# Tuning a nanobody against a ribonuclease P protein

The target is the ribonuclease P protein component from an Acidobacteriota bacterium.

Target sequence: MPSHRLPPLRRIRRRDEFQHVFDQGRRVHGRYFTLVAAPNGGPSDRLGIVASRKIGGAVTRNRAKRLIREMFRRYTDSSSHPRSSRADIVVIPRAGMTEVAFDELVKDFEGSLGRIVRSSIS

Starting nanobody, numbered sequentially along the chain: DVQLVESGGGSVQAGGSLRLSCAASGKPLSDYTMGWFRQAPGKEREGVAAGNWGRGRTYYADSVKGRFTVSLDNAENTVYLQMNSLKPEDTALYYCAAHDVEGDFWFVLILYEYWGQGTQVTVSS

Backbone model:
Amino acid sequence: MPSHRLPPLRRIRRRDEFQHVFDQGRRVHGRYFTLVAAPNGGPSDRLGIVASRKIGGAVTRNRAKRLIREMFRRYTDSSSHPRSSRADIVVIPRAGMTEVAFDELVKDFEGSLGRIVRSSIS
Amino acid sequence: DVQLVESGGGSVQAGGSLRLSCAASGKPLSDYTMGWFRQAPGKEREGVAAGNWGRGRTYYADSVKGRFTVSLDNAENTVYLQMNSLKPEDTALYYCAAHDVEGDFWFVLILYEYWGQGTQVTVSS
């Protein structure tokens, strides 16, 4: 796969945008991730990633980010997840997640994301 | 792992001063963002002051700006909160805390992994 970068419209970029999600967002604690999400009123879901140095050095942190971006892209590209509003979603990887089998990560990530961004049917 | 121990709390009259200390063991605090938080009875825990000395940055809540100063003693691996011109509304249990996430995330509670036990500050009118 080439770079797993998200286009700018799919990324949370500014510190004040991260701060807003942390202040107003709903939280879910998954096995390998903590997720926080807040409605954004915009055209698409956006992803932010906040990785502690305790998960590893720069190489490990960049791998965690790449894995999370890929899982986010797969989830948000699926038409099987209808929603009435879009969200800014901040993902905080837990230590050790880069050592976990990808299928297990996907299961936990999608389960957690579904719980936090599940919209009212409207 | 980092262990944090606060000290220096007590009772003081309004207008007085106190200095809180947060001594750390395990790892150098210069590698962390350190925050001071407080919680008054019946209220939510709130950020007061924070610093990241590896990046040379500090940040203060509006309610304490100009009255409180946060500082680090690298040799003692201890963070201080100097509190001047104290008011009764500063009465609270004060905590120090640390996280190592990059960026200027000063008062984001979920990022703080390490917490002290708290030290009481009581300001009488």

Every structure and outcome here comes from computer prediction, and none is measured in the laboratory.

## CDR3 at the target's Phe22 and Ser52

Q: Step 1 mutates the binder's aspartate 100 to serine and phenylalanine 105 to tyrosine, both in CDR3. Asp100 hydrogen-bonds to the target's Ser52 and the backbone of Arg53, while Phe105 rests against its Phe18 and Phe22. Does this damage binding?

A: It doesn't; predicted binding improves, and this becomes the running best. Ser100 keeps the Arg53 contacts and Tyr105 the aromatic ones. The binder's Glu113 takes over bonding to Ser52, giving up a salt bridge to the target's Lys54, and its Leu111 reaches the target's Ile92. The smaller serine may let the loop settle differently.

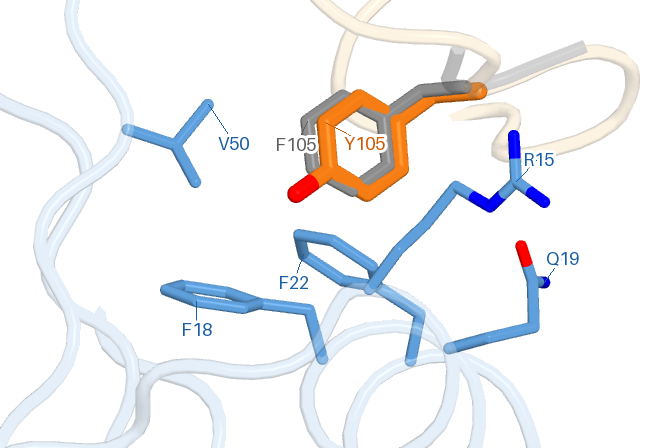
Phenylalanine 105 to tyrosine beside the target's Phe18 and Phe22, with the old side chain gray, the new one orange and target residues blue. The close-ups each come from a single predicted structure, whose polar contacts are dashed; the discussion ignores those that don't recur across predictions.

Q: Step 2 returns serine 100 to aspartate and tyrosine 105 to phenylalanine, and changes glutamate 113 to aspartate. The first two touch the target's Arg53, Phe18 and Phe22; Glu113 meets its Ser52 and Lys54. Will the binder engage more strongly?

A: No, less strongly in the model, so the running best stays. Asp113 forms a salt bridge with Lys54, but the Ser52 bond passes back to Asp100, and the binder's Leu111 leaves the target's Ile92. The salt bridge apparently cannot make up for undoing step 1.

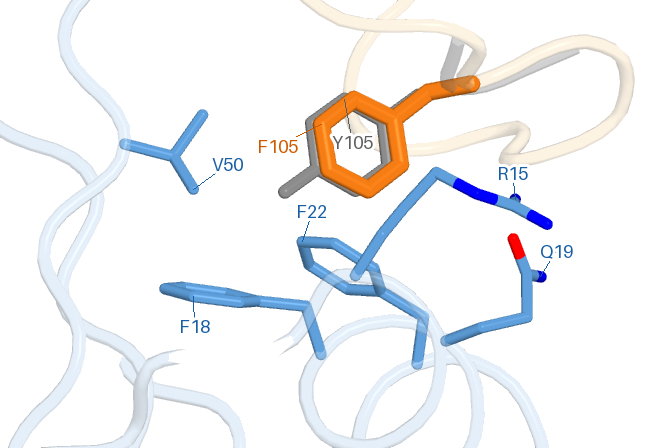
Tyrosine 105 to phenylalanine near the target's Arg15, Phe18 and Phe22.

Q: Step 3 changes valine 101 to isoleucine, aspartate 104 to proline and leucine 111 to methionine. Val101 lies on the target's Val50 and Ser52, Asp104 pairs with its Arg15, and Leu111 touches its Phe22, Val50 and Ile92. Can I order this without worrying about losing binding?

A: No, binding likely drops sharply, and no reliable complex emerges. Removing a salt bridge, constraining the backbone and reshaping two packing residues could each be responsible.

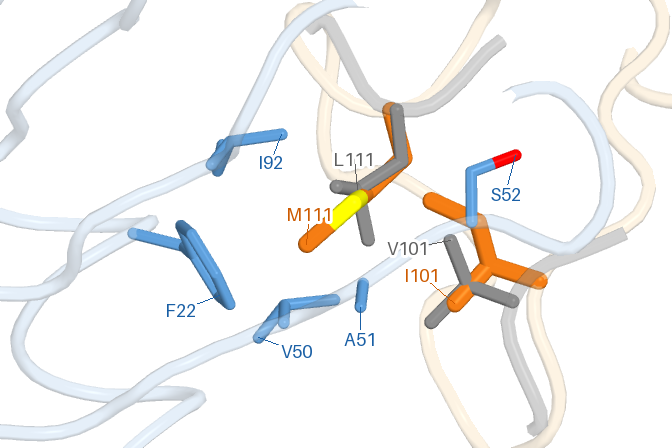
Leucine 111 to methionine and valine 101 to isoleucine near the target's Phe22, Val50 and Ile92.

## The Arg53 contact and the flanks of CDR3

Q: Step 4 changes aspartate 31 to threonine in CDR1, plus tryptophan 106 to histidine and phenylalanine 107 to leucine in CDR3. Asp31 bonds through its backbone to the target's Arg53; neither aromatic holds a lasting contact. Is binding improved, impaired or maintained?

A: Likely improved, and all three mutations join the running best. Thr31 adds a second hydrogen bond to Arg53, and His106 meets the target's Gln19 through packing and a backbone hydrogen bond. Leu107 stays off the target. The new polar contacts may outweigh some packing lost by the binder's Ile110 and Leu111.

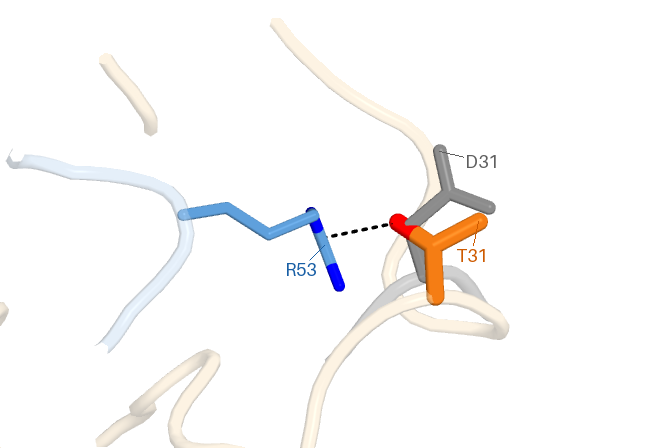
Aspartate 31 to threonine beside the target's Arg53.

Q: Step 5 changes valine 101 to isoleucine, leucine 111 to isoleucine and tyrosine 114 to leucine. Val101 sits on the target's Val50 and Ser52, Leu111 on its Phe22 and Ile92, and Tyr114 grazes its Lys54. What is your verdict?

A: Very unfavourable; predicted binding falls steeply, and the binder's placement becomes uncertain. All three side chains remain hydrophobic, which suggests that shape matters here as well as greasiness.

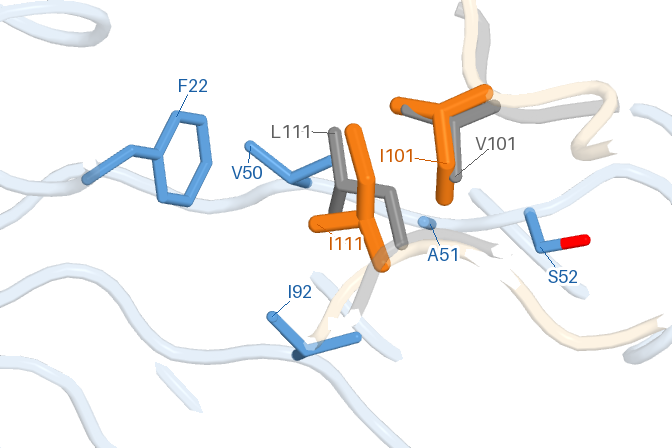
Valine 101 to isoleucine and leucine 111 to isoleucine around the target's Phe22, Val50 and Ile92.

Q: Step 6 changes histidine 99 to asparagine and leucine 109 to isoleucine. Neither CDR3 residue consistently touches the target. Would you expect this to destabilise the complex?

A: No, the complex is likely stabilised a great deal, and both mutations enter the running best. Asn99 makes no regular contact, and Ile109 only brushes the target's Arg27. Elsewhere, the binder's Tyr59 gains a hydrogen bond to the target's Arg15, and its Ile110 leaves the target's Thr34 and regains Phe22. The mutated residues' own contacts hardly explain the gain, so they may act through loop shape.

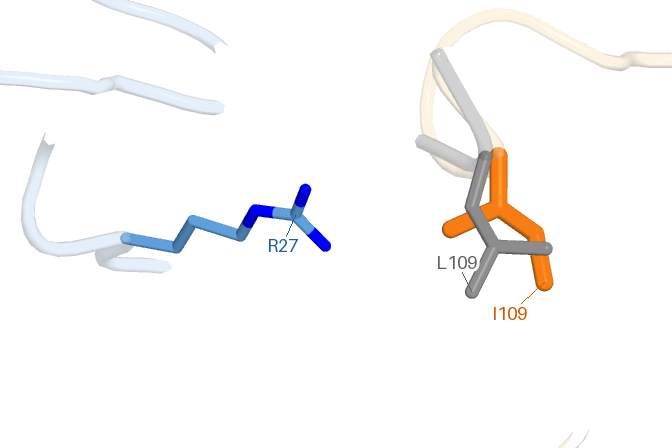
Leucine 109 to isoleucine near the target's Arg27.

## The Ala51 backbone and the hydrophobic patch

Q: Step 7 changes glutamate 102 to aspartate and leucine 111 to phenylalanine. Glu102 bonds backbone to backbone with the target's Ala51 and forms salt bridges with its Arg61 and Lys65. Leu111 contacts its Phe22 and Ile92. Does binding suffer?

A: It does, severely, according to the model, which finds no convincing pose. Aspartate keeps the charge but may be too short to reach both partners, and phenylalanine may crowd the patch.

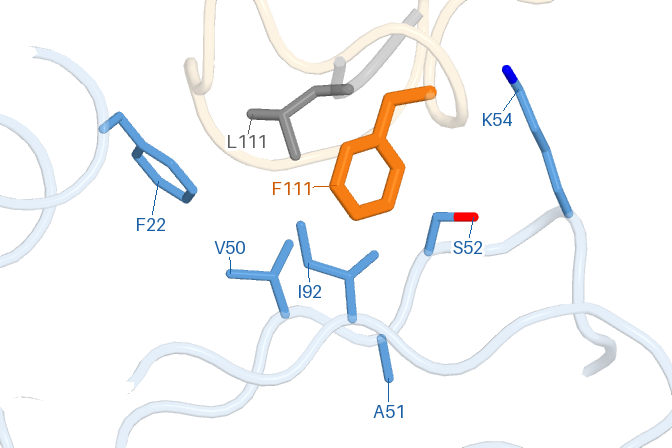
Leucine 111 to phenylalanine near the target's Phe22, Val50 and Ile92.

Q: Step 8 changes isoleucine 110 to leucine and glutamate 113 to aspartate. Ile110 spans the target's Phe22, Arg27 and Ile92, while Glu113 touches its Ser52 and Lys54. Will the binder hold on more strongly?

A: No, less strongly, the prediction says. Asp113 keeps both contacts and the binder's Val101 picks up the target's Ala51, but Leu110 loses Phe22. That lost packing is a plausible cause, although Asp113 also appears in the weaker design of step 2.

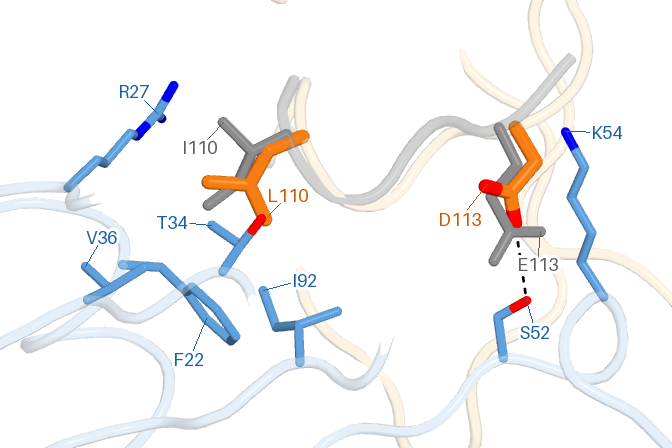
Isoleucine 110 to leucine and glutamate 113 to aspartate, with the target's Phe22, Arg27, Ser52, Lys54 and Ile92.

Q: Step 9 changes tyrosine 105 to alanine and valine 108 to arginine. In the running best, Tyr105 nestles among the target's Arg15, Phe18, Phe22 and Val50, and Val108 also leans on Phe22. Is this safe to order?

A: No, binding likely drops a long way, with no dependable binding mode. Alanine removes a broad ring, and arginine brings charge to a hydrophobic contact on an already basic protein. Either could undo the packing around Phe22.

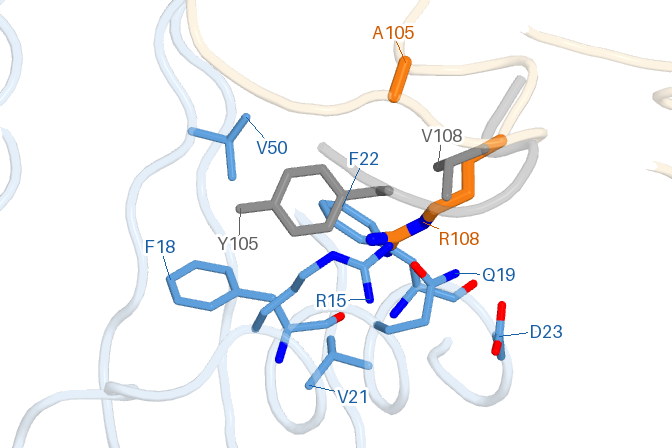
Tyrosine 105 to alanine and valine 108 to arginine, overlaid on the earlier design's pose near the target's Phe18 and Phe22.

Q: Step 10 changes valine 101 to glutamine and glutamate 102 to valine. Val101 touches the target's Val50 and Ser52; Glu102 holds its Ala51, Arg61 and Lys65. What is your estimate for binding?

A: Likely impaired, and heavily. Gln101 keeps its packing and adds a bond to Ser52's backbone, but Val102 loses both salt bridges and the Ala51 backbone bond. The binder's Ser100 also lets go of the target's Arg53. One new hydrogen bond probably cannot replace this network.

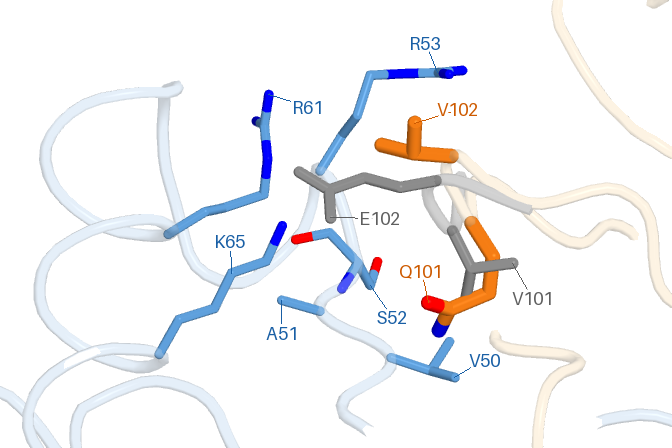
Valine 101 to glutamine and glutamate 102 to valine near the target's Ala51, Ser52, Arg61 and Lys65.

Q: Step 11 changes tyrosine 105 to arginine and tyrosine 114 to phenylalanine. Tyr105 lies against the target's Arg15, Phe18, Phe22 and Val50, and Tyr114 against its Lys54. How would you judge the pair?

A: Strongly unfavourable; computed binding plunges, and the model cannot settle on a complex. Arg105 would trade aromatic packing for a positive charge beside Arg15. That seems costlier than losing a hydroxyl at 114, though the two are not tested apart.

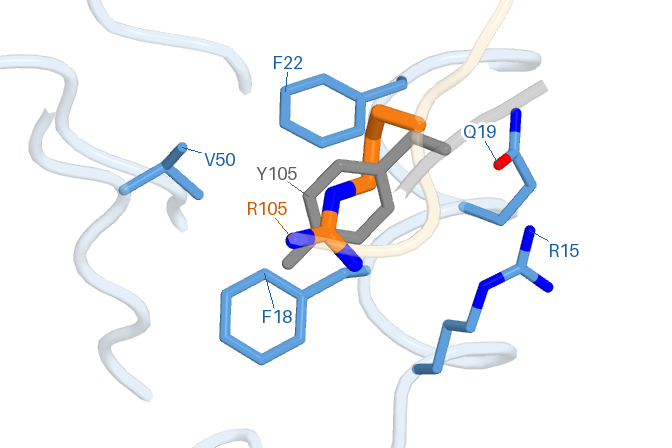
Tyrosine 105 to arginine, overlaid on the earlier design's pose near the target's Arg15, Phe18 and Phe22.

Q: Step 12 changes valine 101 to isoleucine, tyrosine 105 to histidine and leucine 111 to tyrosine. Together the old residues cover the target's Arg15, Phe18, Phe22, Val50, Ser52 and Ile92. Should this destabilise the complex?

A: Yes, the complex is likely much less stable, and its geometry is unresolved. Histidine offers a smaller, more polar ring, while the other two add bulk where the fit may already be snug.

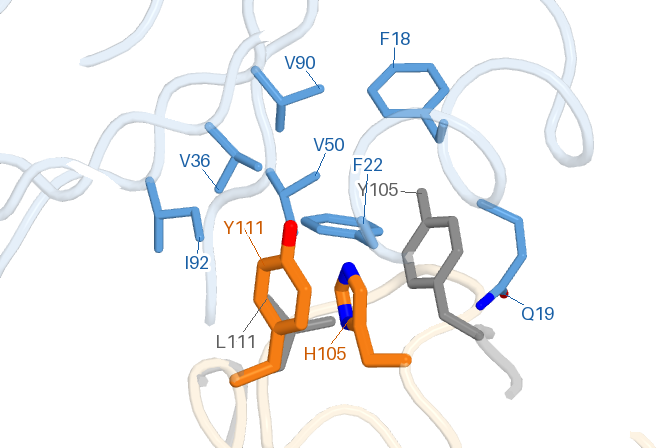
Tyrosine 105 to histidine and leucine 111 to tyrosine, overlaid on the earlier design's pose near the target's Phe18, Phe22 and Ile92.

## Around the target's basic side chains

Q: Step 13 changes valine 108 to proline and isoleucine 109 to serine. Val108 rests on the target's Phe22, and Ile109 just skims its Arg27. Does this harm binding?

A: It does; predicted binding suffers badly. Pro108 still reaches Phe22, but Ser109 has no lasting contact. The binder's Tyr59 loses the target's Arg15, and its Ile110 again touches the target's Thr34. These shifts partly reverse step 6, suggesting that this stretch helps position other residues.

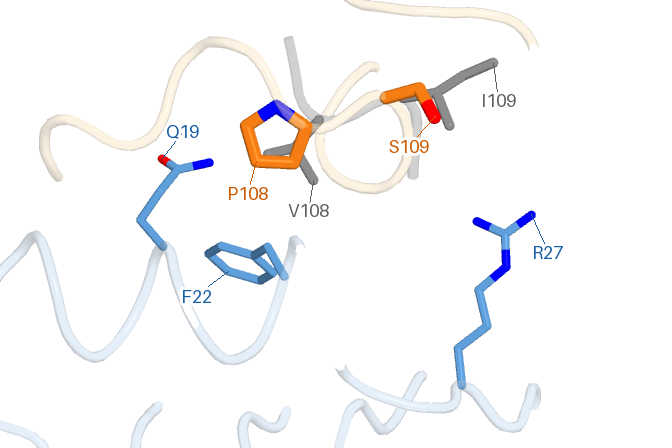
Valine 108 to proline and isoleucine 109 to serine near the target's Phe22 and Arg27.

Q: Step 14 changes leucine 111 to proline and tyrosine 114 to arginine. Leu111 sits against the target's Phe22 and Ile92, and Tyr114 against its Lys54. Will the binder engage more strongly?

A: No, far less strongly in the prediction, which yields no trustworthy arrangement. Proline may distort the loop while withdrawing leucine's packing, and arginine may repel Lys54.

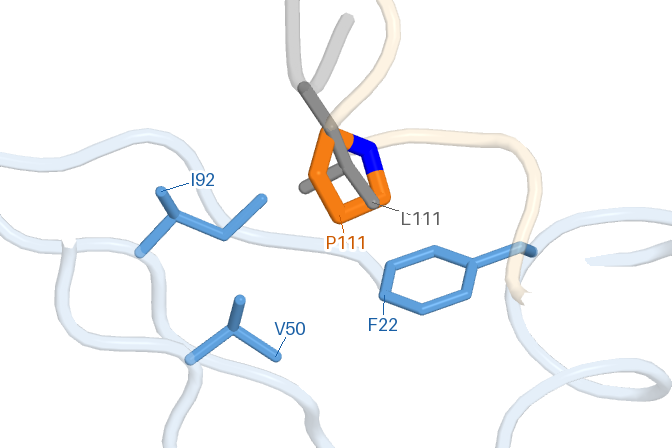
Leucine 111 to proline near the target's Phe22, Val50 and Ile92.

Q: Step 15 changes threonine 31 to asparagine and asparagine 99 to glycine. Thr31 hydrogen-bonds twice to the target's Arg53, while Asn99 has no persistent contact. Can I order this and count on keeping binding?

A: No, binding likely falls greatly, and the docking becomes unreliable. Asparagine may not reproduce threonine's bonding geometry, and glycine may loosen the base of CDR3.

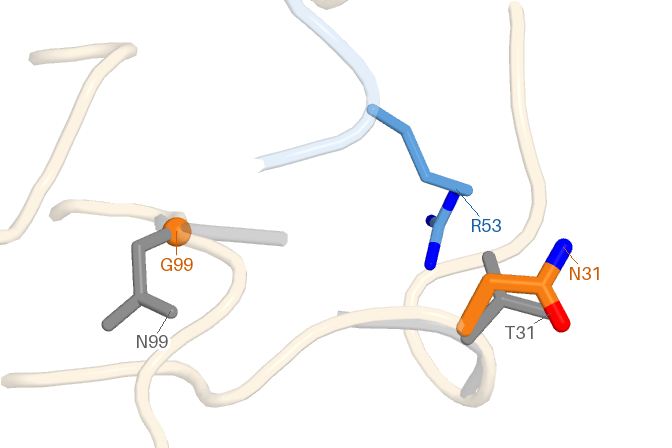
Threonine 31 to asparagine and asparagine 99 to glycine, overlaid on the earlier design's pose with the target's Arg53.

Q: Step 16 changes tyrosine 59 to aspartate in CDR2 and glutamate 102 to isoleucine. Tyr59 bonds to the target's Arg15, and Glu102 to its Ala51, Arg61 and Lys65. Does binding rise, fall or hold?

A: It likely falls a long way, leaving no credible pose. Isoleucine cannot form salt bridges, and aspartate, despite its suitable charge, may be too short to reach Arg15.

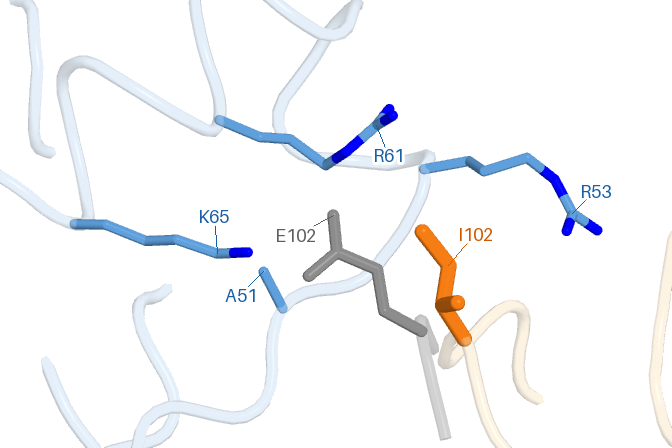
Glutamate 102 to isoleucine near the target's Ala51, Arg61 and Lys65.

## The interface as a whole

The best design comes from step 6 and carries the mutations of steps 1, 4 and 6. It is predicted to bind far better than the start, with a confidently modelled interface.

Final sequence: DVQLVESGGGSVQAGGSLRLSCAASGKPLSTYTMGWFRQAPGKEREGVAAGNWGRGRTYYADSVKGRFTVSLDNAENTVYLQMNSLKPEDTALYYCAANSVEGDYHLVIILYEYWGQGTQVTVSS

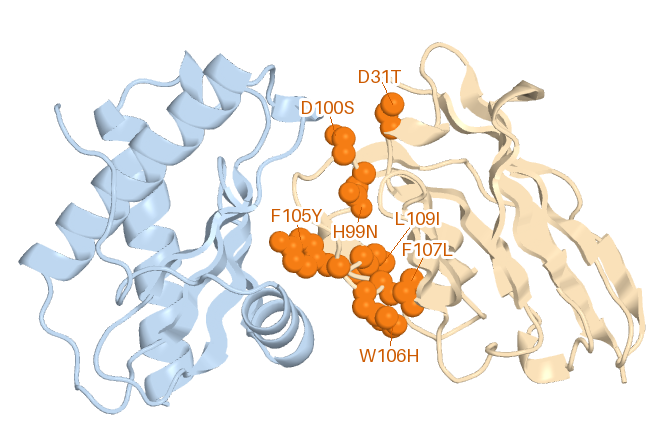
The whole final complex, with the target pale blue, the binder pale orange and the side chains that differ from the start as orange spheres.

Because every step combines mutations, preferences at single positions are inferences. The predictions favor a closely fitted hydrophobic surface over the target's Phe18, Phe22, Val50 and Ile92. The binder supplies it with a large aromatic ring at Tyr105 and aliphatic side chains at Val101, Val108, Ile110 and Leu111.

Around that patch, they favor a long acidic side chain at binder position 102, reaching the target's Arg61 and Lys65. Small hydroxyl-bearing residues at 31 and 100 suit the target's Arg53. The binder's Glu113, Tyr59 and His106 add hydrogen bonds to the target's Ser52, Arg15 and Gln19, respectively, while its Asn99 and Ile109 may support the loop's shape.

The predictions argue against shortening or neutralising the binder's Glu102, replacing its Leu111 or Val101 even conservatively, and putting alanine or histidine at 105. They also disfavor new arginines facing this basic surface, and prolines or glycine at the CDR3 positions tried.